The starting design is a 120-residue nanobody (VHH) with no reliably predicted position on its target, the regulatory protein RecX from the DPANN group. Every judgement of binding here rests on a prediction of the interface, so structures and outcomes alike are computed, not measured.

The target sequence, possibly a single domain of the protein, is: MKPKSLLEIADFYRKLGYRGTRLREAIQQDEDYQDILKKRAIELKNKFKITPDEKKRYVLSLDDDYEILAKCKQLEKMNLTKEDTEFIEFIKTQLEFDYRKGMIDRVNQLLKKYGK

The starting nanobody is: QVQLVESGGGLVQPGGSLRLSCAASGFTFSEHMMSWVRQAPGEGFEWVSSILRSGLIFDGDSAKGRFTTSRDDAKNTLYLQMSNLQPEDTGVYYCATRSGEGTRGGYTSWGQGTQVTVSS

The two are predicted to dock like this:
């Protein structure tokens, strides 16, 4: 028997007419949905080597957030210009403040600049 | 001690414009990035824009195409020029920076905020 996916669980509630806030609240109370999210978070934490202190500091609510943080940590080990260092600190500030849009592309551009 | 004081808020009709200012003191303004953050009634904080010490600007979705962020390092002042304001832009606008240790919402220092109300 195949396990339910996040999409399948959300679609179940949508077919019952749940939308917006009602949908979000129903999903938050759905034990299978929350269990899948927990397992994904553990997998991402392990994949990107996120420490317990980092998990407390940053709002890692999207899969890309883990990758962004990991790439920032990789860049910080390099000999960066002052401007690039400030950019990394800006990105980390956005992760602390629950902002995600567009950051992965910019981090990848910096990695490419330094041969990664 | 770090002080950030926002001004320039007010009541404006939809489609109107406002220019917000943030007067900064107690740190070397030219060596820090500065940010605008807003909070609508009953909502969480929304990042509006940031300007790095280099002058490089990053805009949030709410700011793109309508708001212009600038800084004047000689006057220790951060600016937000807002145009084509809509009711959804109503909220308290804060300037913020990261000038020390410890954070609240990603910044160590926040101003008191200035109210922007867009209503007909």
């Amino acid at each position: 028997m195949k396990p339910k996916s996040l999409l399948e669980i959300a679609d179940f509630y949508r077919k019952l007419g749940y939308r917006g806030t009602r949908l979000r609240e129903a999903i938050q109370q759905d034990e299978d949905y929350q269990d899948i999210l927990k397992k994904r978070a553990i997998e991402l934490k392990n994949k990107f080597k996120i420490t317990p202190d980092e998990k407390k500091r940053y709002v890692l609510s999207l899969d890309d957030d883990y990758e962004i943080l990991a790439k920032c940590k990789q860049l910080e080990k390099m000999n960066l210009t002052k401007e690039d260092t400030e950019f990394i600190e800006f990105i980390k500030t956005q992760l602390e403040f629950d902002y995600r849009k567009g950051m992965i592309d910019r981090v990848n551009q910096l990695l490419k600049k330094y041969g990664k | 001690q770090v002080q950030l004081v926002e001004s320039g808020g007010g009541l404006v009709q939809p489609g109107g414009s406002l220019r917000l200012s943030c007067a900064a003191s107690g740190f070397t303004f030219s060596e820090h990035m500065m940010s605008w953050v807003r909070q609508a009634p009953g909502e969480g904080f929304e990042w509006v824009s940031s300007i790095l010490r280099s002058g490089l600007i990053f805009d949030g979705d709410s700011a793109k195409g309508r708001f212009t962020t600038s800084r004047d390092d000689a006057k220790n002042t951060l600016y937000l020029q807002m145009s084509n304001l809509q009711p959804e832009d109503t909220g308290v606008y804060y300037c913020a920076t990261r000038s020390g240790e410890g954070t609240r919402g990603g910044y160590t220092s926040w101003g008191q905020g200035t109210q922007v109300t867009v209503s007909s």

Residues are numbered sequentially along each chain, not by an antibody scheme. Substitutions are always in the binder, and each mutant is built on the running best and compared with it.

The first mutant, T103E in CDR3, is computed to be neutral. Neither threonine nor glutamate gives a dependable pose, and the starting design remains the running best.

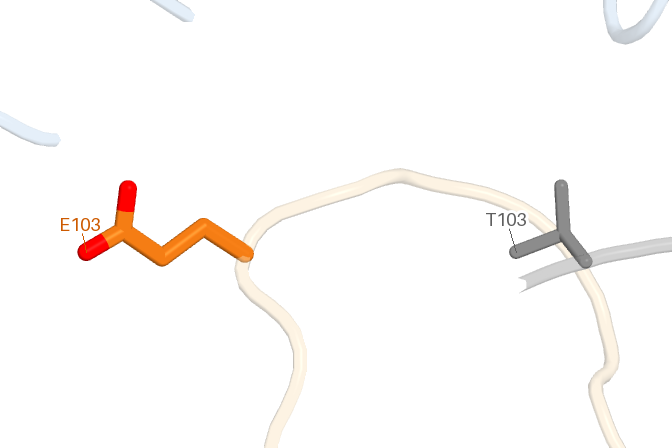
T103E, with the old binder laid onto the new pose, the old side chain gray and the new one orange; target residues, blue in close-ups, are too distant to be drawn. Here and below, any dashes link polar atoms that lie close in one sampled model; only those that persist from model to model count as bonds in the text.

F58D, in CDR2, is computed to be unfavorable and is dropped. A small acid replaces an aromatic ring, but with both poses uncertain, no particular contact can be blamed.

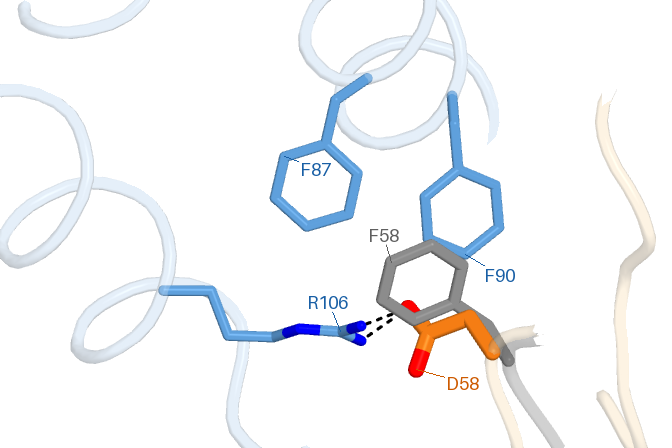
F58D beside target Phe87, Phe90 and Arg106.

Also in CDR2, S54K is computed to be unfavorable. Exchanging a small hydroxyl side chain for a long cation leaves the placement unresolved, and serine stays.

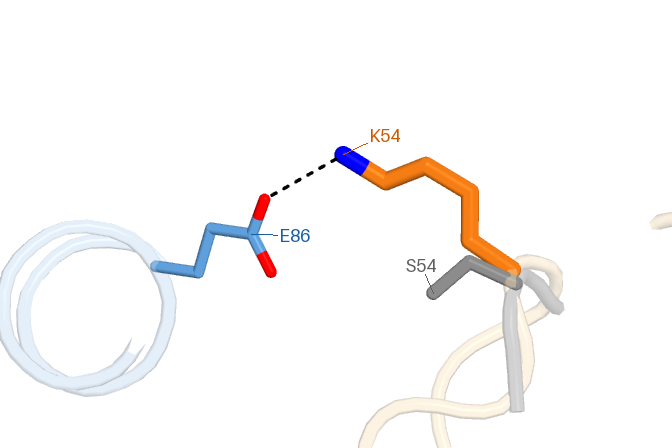
S54K near target Glu86, with the old binder laid onto the new pose.

The combination R53K+S54R+T103N, spanning CDR2 and CDR3, is computed to be unfavorable. It adds net positive charge, but no trustworthy contacts explain the result, and none of the three is kept.

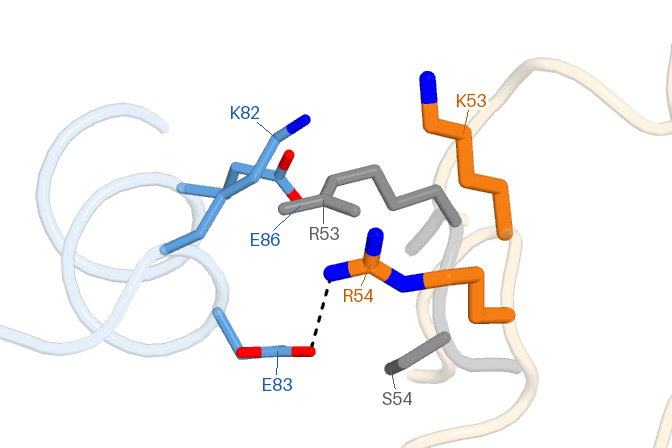
R53K+S54R with target Lys82, Glu83 and Glu86.

With S54I, the computed effect is unfavorable and the pose is still uncertain. Binder Ser54 is retained, having fared better than both a basic and a hydrophobic replacement.

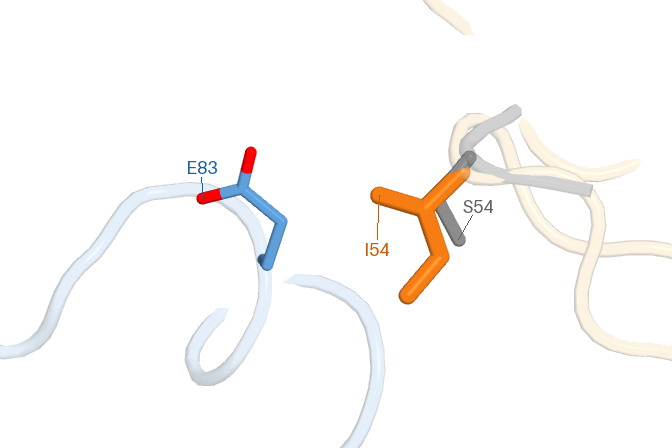
S54I beside target Glu83.

R53L+R98M+G105L is computed to be unfavorable and is discarded. It makes CDR2 and CDR3 more hydrophobic without settling the nanobody on the target, and the individual effects cannot be separated.

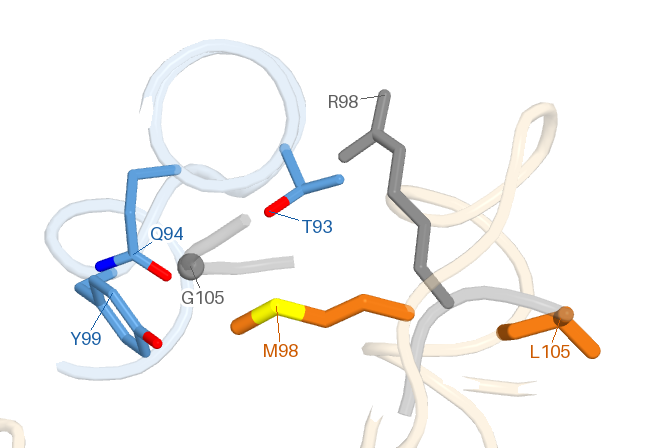
R98M+G105L with target Thr93, Gln94 and Tyr99, the old binder laid onto the new pose.

In CDR1, M33F is computed to be favorable and becomes the running best. A credible pose now emerges, with binder Phe33 resting against Phe90 and Thr93 on a target helix. A rigid aromatic ring plausibly fits this patch better than flexible methionine does.

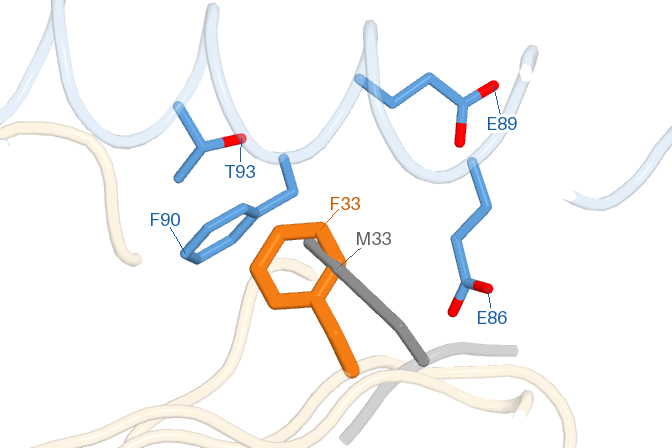
M33F among target Glu86, Glu89, Phe90 and Thr93.

On that background, R53T+D59V+R98K+G105L is computed to be favorable, and all four substitutions are carried forward. In CDR2, Thr53 preserves the arginine's packing and backbone hydrogen bond with target Glu86 and adds a further hydrogen bond to it, as suits a hydroxyl beside a carboxylate. Binder Val59 grazes target Tyr99, where the aspartate had no stable partner.

In CDR3, Lys98 keeps the salt bridge to target Glu96 and stays near the like-charged target Arg57, but lacks the arginine's packing against target Thr93. Binder Leu105 lies against target Phe97, whereas glycine only brushed that ring and the adjacent Glu96. The added hydrogen bond and nonpolar contact may both help, though neither is tested alone. G105L also appeared in a rejected mutant, so a group's outcome says little about each member.

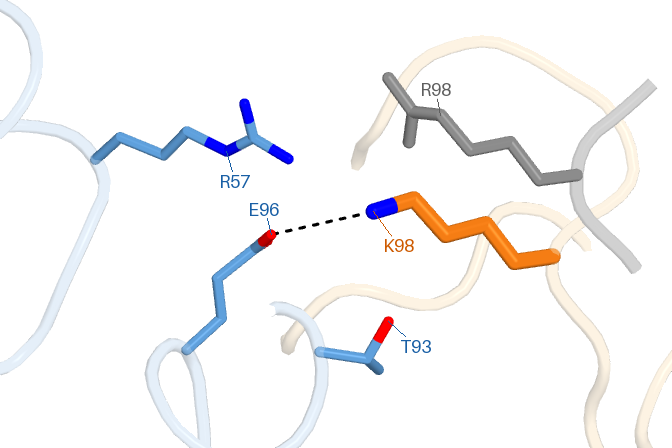
R98K with target Arg57, Thr93 and Glu96.

G102K is computed to make essentially no difference and is not adopted. Neither glycine nor lysine at this CDR3 position holds a lasting contact with the target.

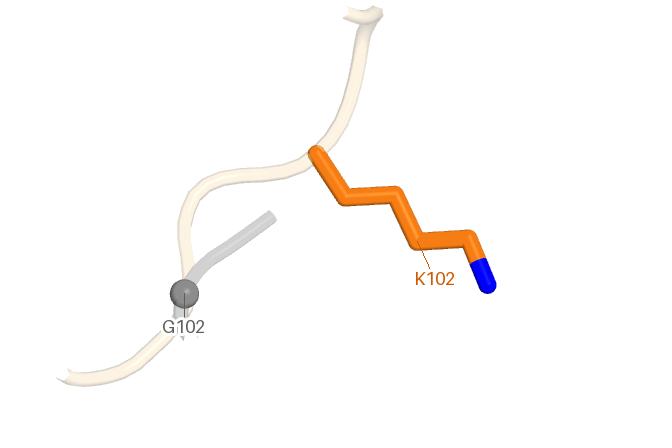
G102K, with the old binder laid onto the new pose and no target residue near enough to draw.

The CDR2 substitution L52T is computed to be strongly unfavorable. Binder Leu52 nestles against target Glu86, Phe87 and Phe90, and with threonine the pose is no longer reliable. The shorter, more polar side chain probably cannot cover the aromatic rings, and leucine stays.

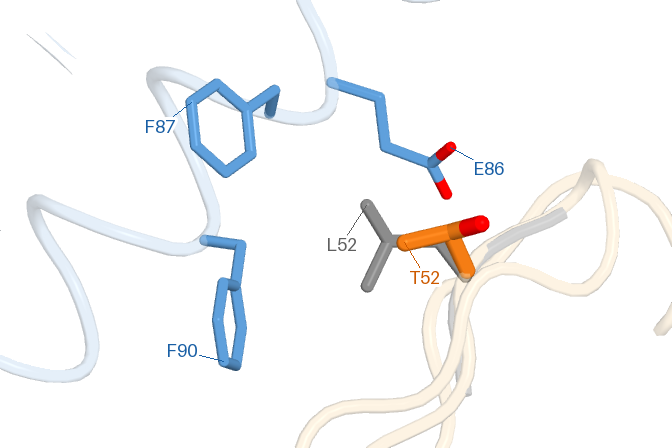
L52T with target Glu86, Phe87 and Phe90, the mutant laid onto the earlier design's pose.

For F33G+V59I+L105K+G106A, the computed outcome is strongly unfavorable, and the set is rejected. In the running best, binder Phe33 packs against target Glu86, Phe90 and Thr93 and makes a backbone hydrogen bond to that glutamate, while binder Leu105 covers target Phe97. Binder Val59 only skims target Tyr99, as binder Gly106 does target Thr93 and Glu96. The mutant has no dependable placement. Losing the ring and the leucine is a likely cause, but the blame cannot be apportioned.

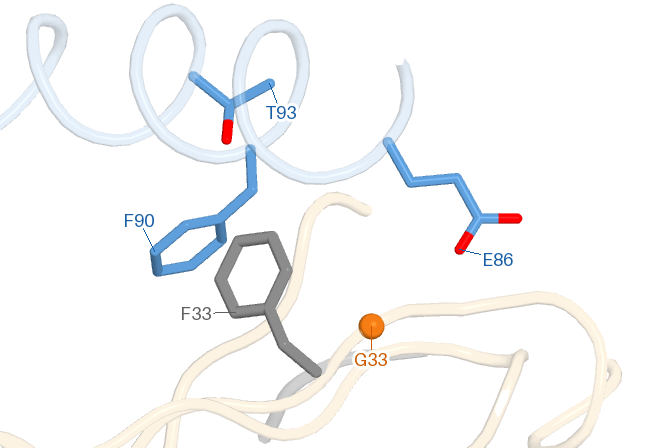
F33G with target Glu86, Phe90 and Thr93.

L52I is computed to be strongly unfavorable. Isoleucine still touches target Glu86 but loses Phe87 and Phe90, and a new backbone hydrogen bond from binder Gly106 to target Glu96 does not compensate. Isoleucine and threonine both branch at the beta carbon, which suggests that this position needs the shape of leucine and not merely its hydrophobicity. Leucine is kept.

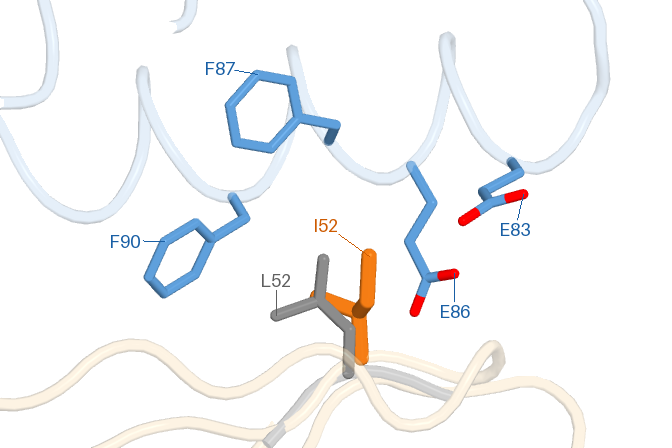
L52I with target Glu83, Glu86, Phe87 and Phe90.

Back in CDR1, F33I is computed to be strongly unfavorable and is set aside. The ring that met target Glu86, Phe90 and Thr93 is gone, and the pose becomes uncertain. Since methionine also fares worse than phenylalanine, the site appears to prefer a broad aromatic face to an aliphatic chain.

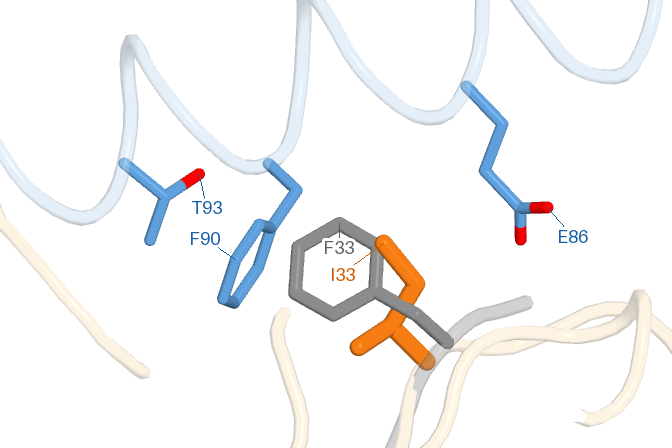
F33I beside target Glu86, Phe90 and Thr93.

T108S, which removes a methyl group in CDR3, is computed to be favorable and joins the running best. Neither residue steadily touches the target, so local contacts do not explain the gain. Elsewhere, binder Glu31 gains a salt bridge to target Lys82, and binder Gly106 a backbone hydrogen bond to target Glu96. Binder Lys98 loses its bridge to that glutamate, and binder Lys64 approaches the like-charged target Lys101. The effect may therefore be indirect.

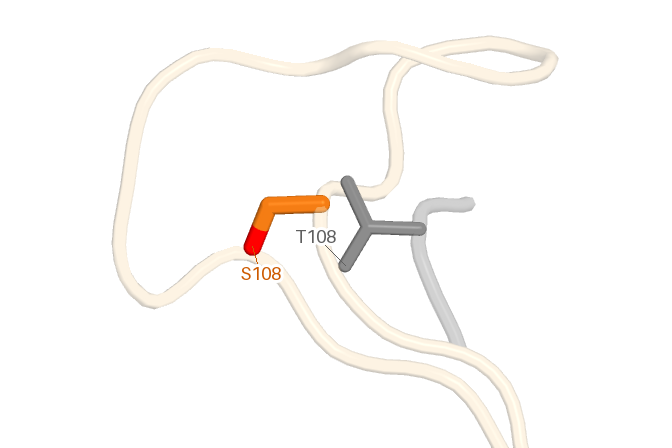
T108S, with no target residue close enough to be shown.

Together, S50G+S99I+G102K are computed to be favorable and give a new running best. In CDR2, glycine gives up the serine's packing against target Phe90, while CDR3 positions 99 and 102 have no persistent target contact before or after. The new contacts lie elsewhere: binder Phe45 meets target Phe97, binder Lys98 forms a salt bridge with target Glu89, and binder Thr103 hydrogen-bonds to target Glu96. The bonds just gained by binder Glu31 and Gly106 disappear. The loops may be settling differently, but no single substitution can be credited, and G102K alone was neutral on an earlier background.

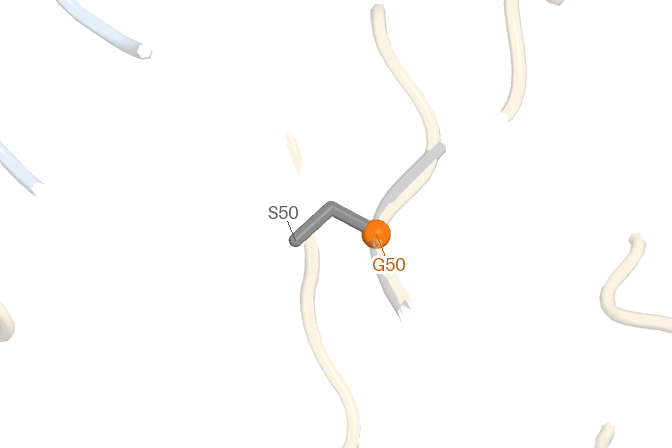
S50G, with the old binder laid onto the new pose and no target residue within drawing distance.

Y107E, in CDR3, is computed to be strongly unfavorable and is not kept. Binder Tyr107 lies against target Thr93 and Phe97 and hydrogen-bonds to target Gln94, whereas glutamate finds no stable partner. The pose shifts, and binder Trp47 loses its contact with target Phe97. Tyrosine presumably suits this spot by offering both a ring and a polar group.

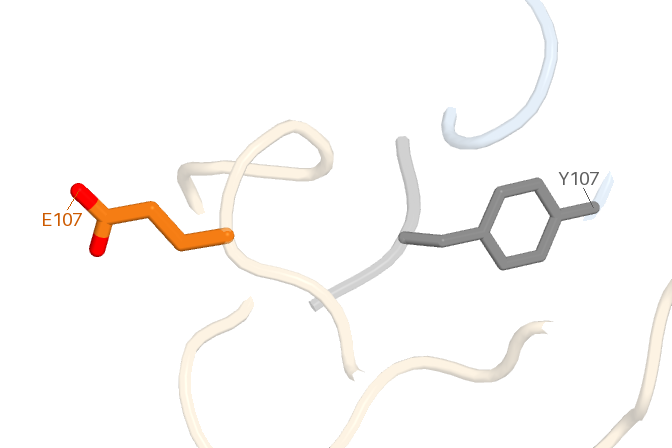
Y107E, with the old binder laid onto the new pose and no target residue near enough to appear.

The best design overall carries M33F+S50G+R53T+D59V+R98K+S99I+G102K+G105L+T108S. It is computed to be far more favorable than the start, although its interface is predicted with only moderate confidence.

Its sequence is: QVQLVESGGGLVQPGGSLRLSCAASGFTFSEHFMSWVRQAPGEGFEWVSGILTSGLIFVGDSAKGRFTTSRDDAKNTLYLQMSNLQPEDTGVYYCATKIGEKTRLGYSSWGQGTQVTVSS

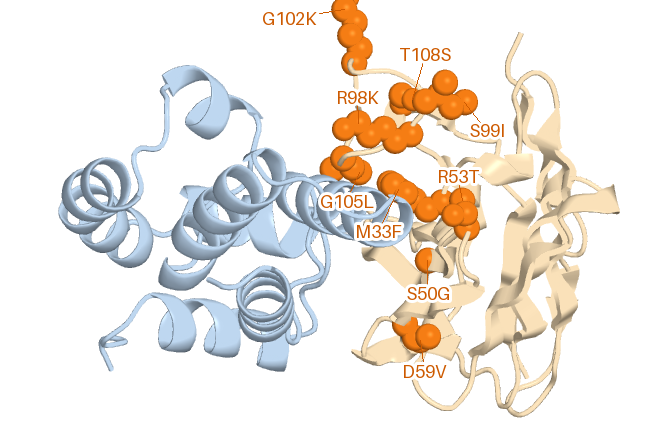
The whole final complex, with the target pale blue, the binder pale orange and the side chains that differ from the start as orange spheres.

The predictions favor a binder that covers target Phe87, Phe90, Thr93 and Phe97 with well-fitted nonpolar side chains. The clearest preferences in the binder are an aromatic ring at 33, leucine at 52 and tyrosine at 107. Binder Phe58 and Leu105, with framework Val37, Phe45 and Trp47, extend this cover, though the evidence for each is less direct.

Around that core, the modelled interface pairs binder Thr53 with target Glu86 and keeps a small serine at binder position 54. Salt bridges join binder Lys98, Glu101, Glu43, Glu46 and Asp61 to target Glu89, Arg57, Arg22, Arg19 and Lys101, respectively, though none is tested in isolation. In the binder, the predictions disfavor beta-branched residues at 52, aliphatic replacements at 33, lysine or isoleucine at 54, and acids in place of the rings at 58 and 107.